The target was a DUF3820 family protein from Bacteroidota.

Target sequence: MDFDPREQLLKLAHAKMPFGKYEGRFLVDLPEYYVIWLKNNRLPQGLLGRQILEVYELKLNGMESILRELRSRYRKP

Starting antibody Fv (chains H: and L:, each numbered sequentially; unprefixed residues are the target's): VH: EVQLVESGGGLVKPGGSLKLSCAASGFAVNERWMSWVRQSPEKRLEWVAEVDPGRGNKYYPDTLTGRFTISRDNAKNTLYLEMTSLRSEDTAMYYCASQLLVLYYWGQGTLVTVSA VL: DIVMTQSPSSLAVSVGEKVTMSCRSSQSLLSSDGEFNYLAWFQQKPGQSPKMLIYWADLRLSGVPDRFTGSGSGTDFTLTISSVQAEDLAVYYCKQTRSGNTFGGGTKLEIK

All structures and binding changes were computational predictions, and none was confirmed by measurement.

For binding to the target, the first mutation, L:D58Q in CDR-L2, was predicted to be neutral. L:Asp58 had formed a salt bridge with Arg73, which the uncharged glutamine only grazed. That charge pair apparently contributed little, and the starting design remained the incumbent.

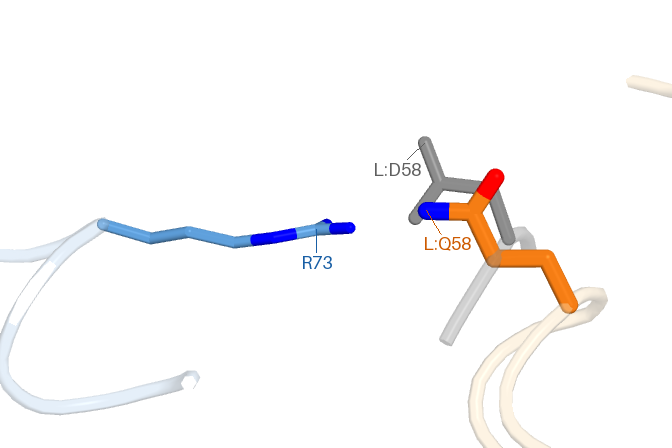
L:D58Q beside Arg73, with the old side chain gray, the new one orange and target residues blue. Each close-up shows one of several predicted models, with close polar atoms joined by dashes; the discussion ignores those that don't recur across predictions.

Adding H:L103G/H:Y105V to CDR-H3 was expected to make binding far weaker. H:Leu103 had rested against Glu57, Leu58, Asn61 and Met63, while H:Tyr105 hydrogen-bonded to Glu57 and Asn61. The variant could not be placed reliably on the target. Glycine offers no side chain and valine no hydroxyl, so either loss could have been responsible.

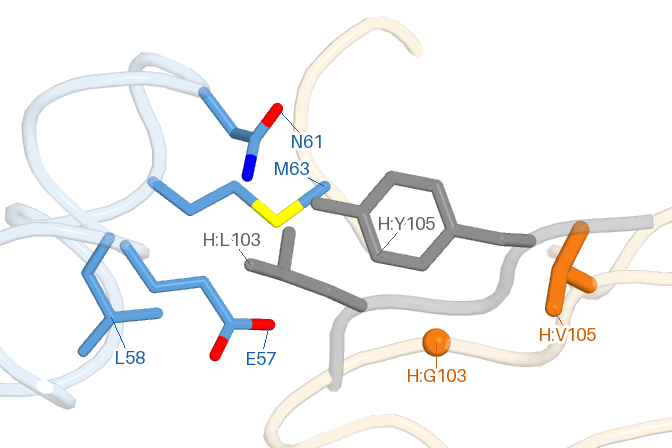
H:L103G/H:Y105V with Glu57, Leu58, Asn61 and Met63.

Given H:Y59D/L:Y38R, the variant was expected to fall short of the incumbent in binding. H:59, in CDR-H2, made no lasting contact in either form. In CDR-L1, L:Tyr38 had only brushed Arg6, whereas the arginine formed salt bridges with Asp4 and Glu7. Other contacts shifted, and the hydrogen bonds from H:Tyr105 to Glu57 and L:Ser62 to Ser65 disappeared, perhaps outweighing the new charge pairs.

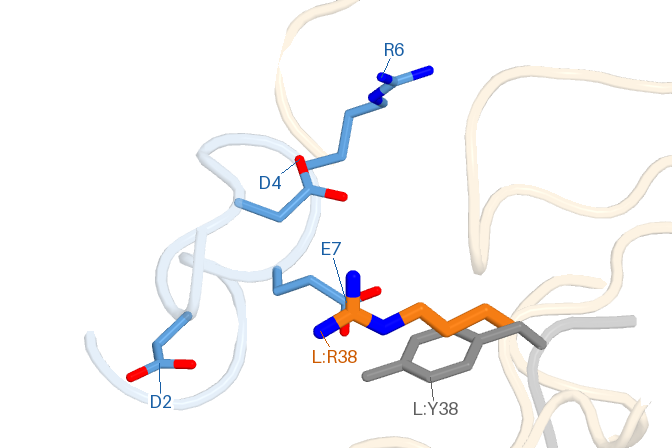
L:Y38R with Asp2, Asp4, Arg6 and Glu7.

The L:S31D/L:L59F variant, modelled with the target, was seemingly a much weaker binder. L:Ser31 in CDR-L1 had hydrogen-bonded to Arg6, and L:Leu59 in CDR-L2 had touched Leu70. An aspartate near arginine and a larger hydrophobe near leucine both looked chemically reasonable, but no dependable complex emerged to show which caused the trouble.

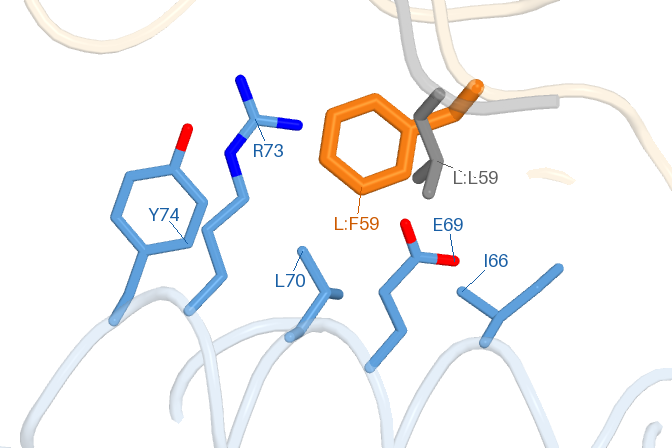
L:L59F with Ile66, Glu69, Leu70, Arg73 and Tyr74.

As for L:L61E in CDR-L2, it was predicted to bind far more loosely. The leucine had lain against Met63 and Ile66, and with glutamate the binding geometry became uncertain. These nonpolar neighbors probably could not compensate a carboxylate for the water it would shed.

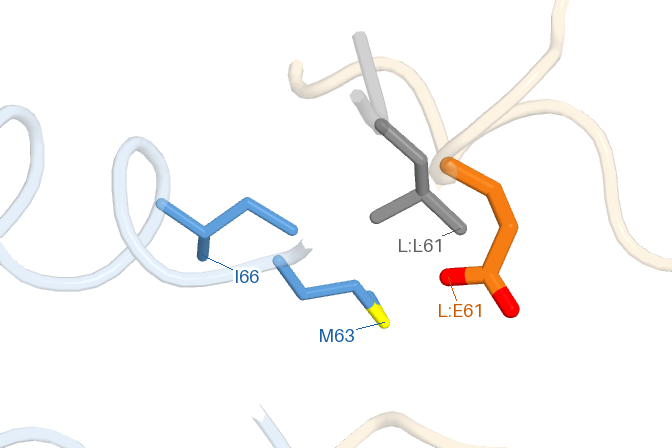
L:L61E beside Met63 and Ile66.

For binding, the neighboring mutation L:S62L was predicted to be strongly detrimental. The serine had touched Met63 and hydrogen-bonded to Ser65, while the leucine variant found no convincing placement. Leucine lacks the hydroxyl and may also have been too bulky at the start of this target helix.

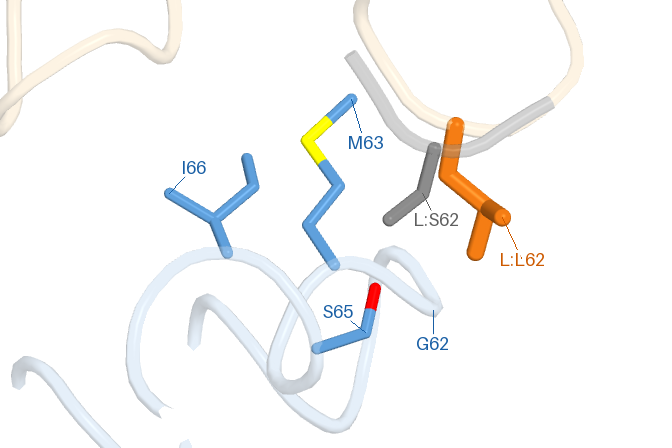
L:S62L with Gly62, Met63, Ser65 and Ile66.

Adding H:R32I/L:L61H was expected to weaken binding greatly, and the modelled complex was unreliable. Isoleucine could not keep the salt bridge from H:Arg32 in CDR-H1 to Glu57, and histidine put a polar ring where leucine had met Met63 and Ile66. The latter fitted the glutamate result at L:61, although this step did not separate the two mutations.

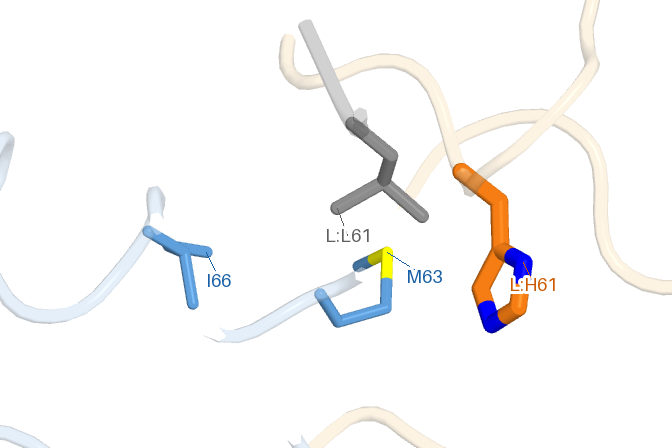
L:L61H beside Met63 and Ile66.

Given L:R98Y in CDR-L3, the variant was expected to trail the incumbent in binding. Neither arginine nor tyrosine touched the target consistently, so the contacts did not explain the decline.

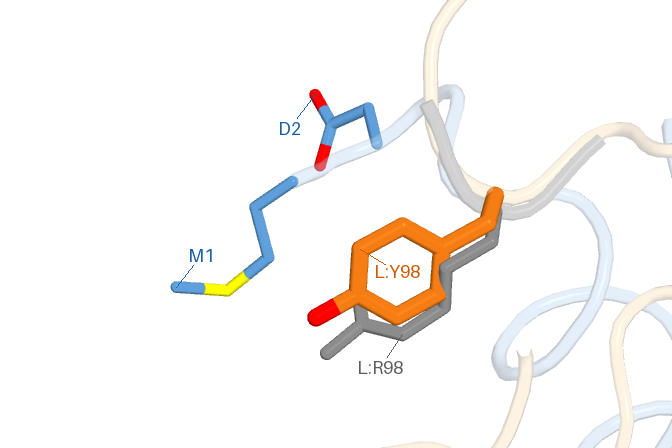
L:R98Y with Met1 and Asp2.

Modelled in complex, the L:S31T/L:F36V variant was seemingly a stronger binder. Within CDR-L1, threonine kept serine's hydrogen bond to Arg6, and valine kept phenylalanine's contacts with Arg6 and Tyr74. The backbone of L:Glu35 also gained a hydrogen bond to Tyr74. The two β-branched residues may have settled the loop closer to the target, though neither could be credited alone. This variant became the incumbent.

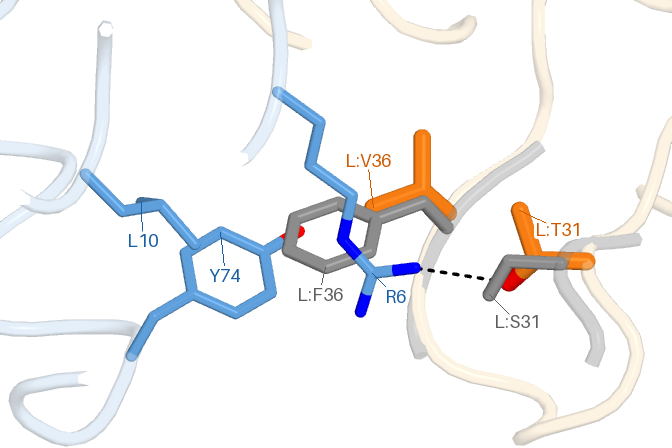
L:F36V/L:S31T with Arg6, Leu10 and Tyr74.

With L:T31L, the binder was predicted to hold the target more loosely. Leucine lost the hydrogen bond to Arg6 and made no stable contact of its own. The L:Asp33 salt bridge to Arg6, the L:Val36 contact with it and the backbone bond to Tyr74 went too, despite some new packing elsewhere. A small hydroxyl residue seemed to help organize this network.

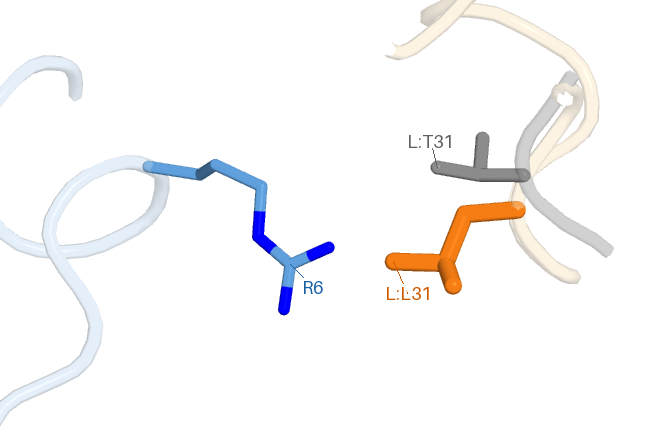
L:T31L beside Arg6.

For binding, L:E35V/L:Y55V was predicted to be highly detrimental. L:Val35 lay against Arg73 and Tyr74 in place of the earlier backbone hydrogen bond. In the framework, L:Tyr55 had skimmed Leu9, and its replacement merely skimmed Ile66. L:Asp33 turned from Arg6 to Tyr74, and L:Trp56 lost Leu10, suggesting that the pair disturbed the light chain's fit.

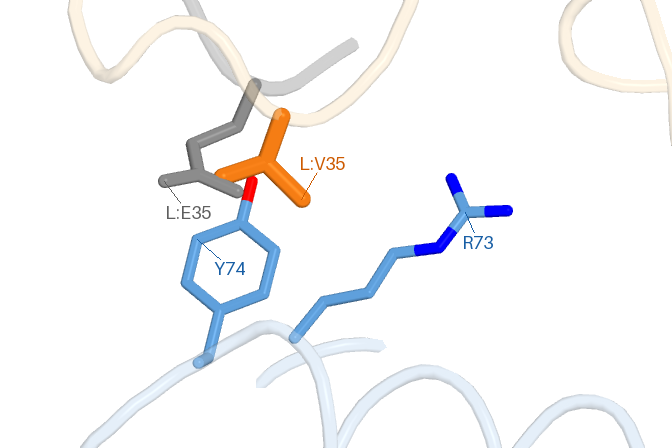
L:E35V with Arg73 and Tyr74, the old binder laid onto the new pose.

Adding H:W33P/H:V102I was expected to make binding tighter. Neither residue at H:33 in CDR-H1 held a consistent contact. In CDR-H3, H:Val102 had hardly reached Leu9, Leu58 and Ile66, but isoleucine nestled against all three and Met63. H:Leu100 gained Glu54, L:Tyr38 gained Arg6 and L:Tyr55 gained Asp4. The extra carbon plausibly filled a hydrophobic gap, although proline might also have helped by shaping its loop. Both mutations were carried forward.

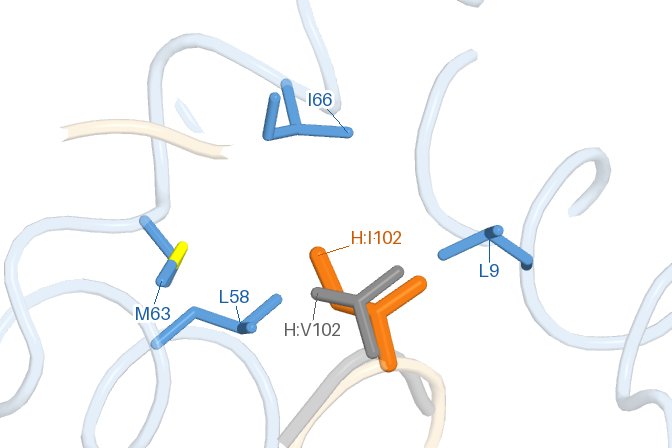
H:V102I among Leu9, Leu58, Met63 and Ile66.

Given H:L101V/L:S62W, the variant was expected to bind far less well than the incumbent, and it yielded no trustworthy complex. H:Leu101 in CDR-H3 had reached Gln8, Leu9 and Glu54, which valine may have been too short to do. L:Ser62 had touched Met63 and hydrogen-bonded to Ser65 and the Gly62 backbone. Tryptophan, like leucine earlier, replaced that small hydroxyl with bulk, which might alone have sufficed.

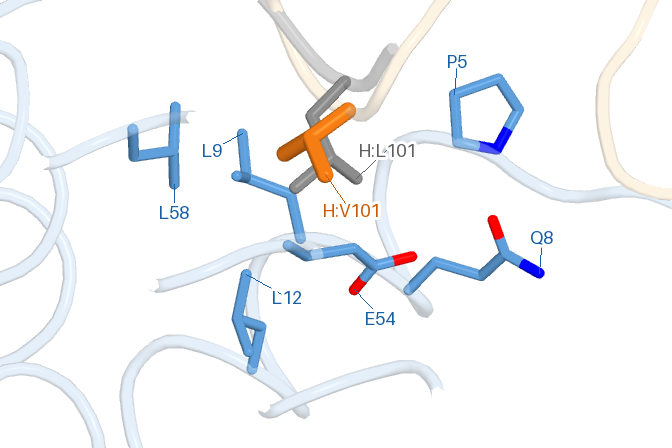
H:L101V with Pro5, Gln8, Leu9, Leu12, Glu54 and Leu58.

The H:L100F variant, modelled with the target, appeared to be a stronger binder. This CDR-H3 leucine had contacted Glu54 and Glu57, and phenylalanine extended to Leu58 as well. H:Leu101 also gained Leu58, while H:Ile102 lost Leu58 and Met63, and Phe3 exchanged H:Glu50 for H:Pro33 and H:Pro53. The broad ring probably covered the helix face more fully. This became the new incumbent.

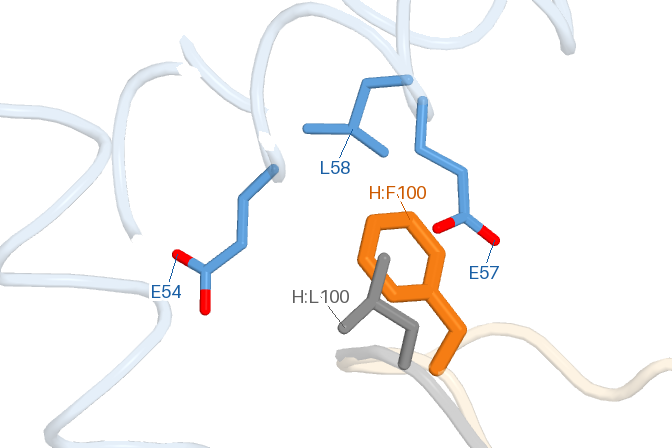
H:L100F with Glu54, Glu57 and Leu58.

With L:D58L, the binder was predicted to hold the target about as well as the incumbent, which was kept. The Arg73 salt bridge vanished without replacement, as did the L:Glu35 bond to Tyr74 and the L:Leu59 contact with Glu69. As with glutamine, the charge seemed dispensable, perhaps because water competes well for exposed ion pairs.

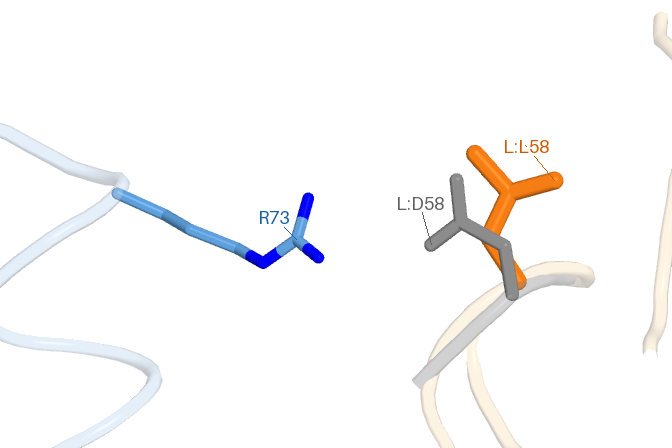
L:D58L beside Arg73.

For binding, the framework mutation L:Y55L was predicted to be detrimental. In the incumbent the tyrosine leaned on Leu70, which leucine failed to engage. H:Ile102 regained Leu58 and Met63, but H:Phe100 lost Leu58 and L:Glu35 lost its bond to Tyr74. The ring's reach seemed useful, consistent with the earlier pair containing valine here.

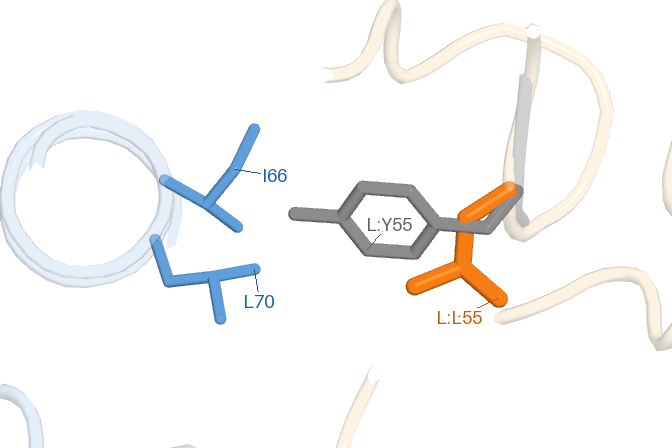
L:Y55L with Ile66 and Leu70.

Adding L:V36E/L:L59E was expected to make binding much weaker. L:Glu36 traded valine's contacts with Arg6 and Tyr74 for a salt bridge to Arg73, and L:Glu59 lost leucine's contacts with Glu69 and Arg73. The binder shifted on the target, breaking the H:Arg32 salt bridge to Glu57 and pulling H:Phe100 off Glu54 and Leu58. One new ion pair apparently could not replace the nonpolar packing.

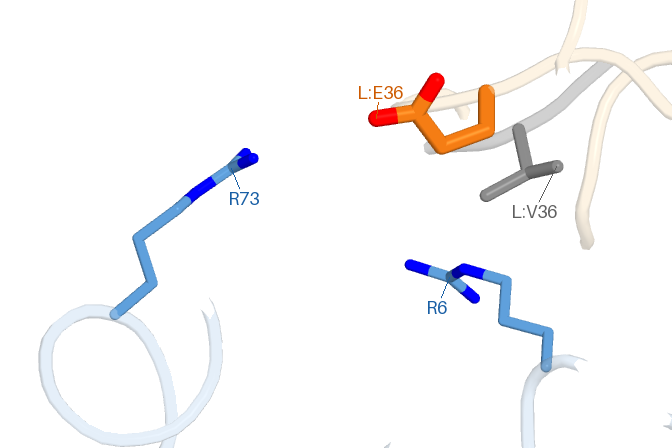
L:V36E with Arg6 and Arg73, the old binder laid onto the new pose.

Given H:I102T/H:L103I, the variant was expected to fall far short of the incumbent in binding. H:Ile102 by then only grazed Pro5, Leu9 and Ile66, whereas threonine contacted the last two. H:Ile103 added Glu57 and Leu58 to leucine's Asn61 and Met63. These local contacts did not explain the drop. Possible causes were a hydroxyl in nonpolar surroundings, or the contacts lost between H:Phe100 and Leu58 and between L:Tyr55 and Leu70.

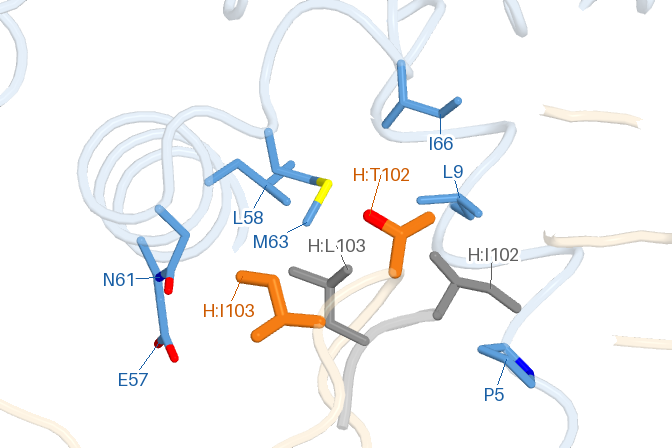
H:L103I/H:I102T with Pro5, Leu9, Glu57, Leu58, Asn61, Met63 and Ile66.

The best design carried H:W33P/H:L100F/H:V102I/L:S31T/L:F36V. It was predicted to bind far better than the start, with a confidently modelled interface.

Final sequence: VH: EVQLVESGGGLVKPGGSLKLSCAASGFAVNERPMSWVRQSPEKRLEWVAEVDPGRGNKYYPDTLTGRFTISRDNAKNTLYLEMTSLRSEDTAMYYCASQFLILYYWGQGTLVTVSA VL: DIVMTQSPSSLAVSVGEKVTMSCRSSQSLLTSDGEVNYLAWFQQKPGQSPKMLIYWADLRLSGVPDRFTGSGSGTDFTLTISSVQAEDLAVYYCKQTRSGNTFGGGTKLEIK

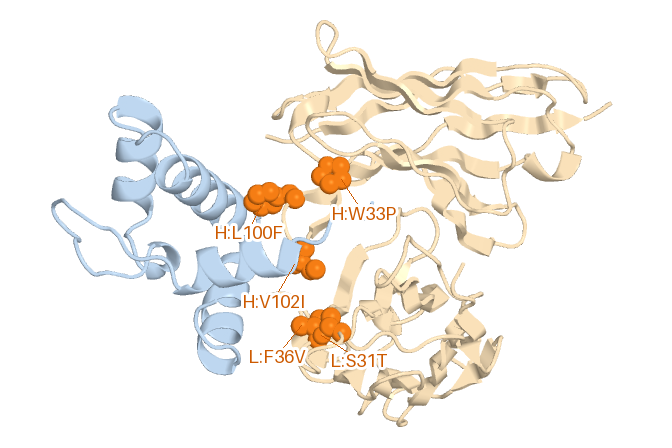
The final complex, with the target pale blue, the binder pale orange and side chains that differ from the start as orange spheres.

Overall, the predictions favored nonpolar coverage of the target's helices. In CDR-H3 this meant an aromatic H:Phe100 over Glu54, Glu57 and Leu58, H:Leu101 reaching Leu9, and H:Leu103 against Asn61 and Met63. H:Ile102 arrived together with H:Pro33, which ended up beside Phe3. The light chain supplied L:Leu61 for Met63 and Ile66, the rings of L:Tyr55 and L:Trp56 for Leu70, and a compact L:Val36 between Arg6 and Tyr74.

Around this packing, the favored designs kept H:Arg32 and H:Tyr105 facing Glu57, L:Asp33 paired with Arg6, and small hydroxyl residues at L:62 and L:31, although the L:Thr31 bond to Arg6 was not evident in the final model. L:58 tolerated losing its charge. The predictions argued against charge at L:61, bulk at L:62, leucine at L:31 or L:55, and replacing L:Arg98 with tyrosine. Variants that shortened the CDR-H3 leucines, or gained salt bridges at the expense of existing contacts, also fared poorly, though always with two mutations at once.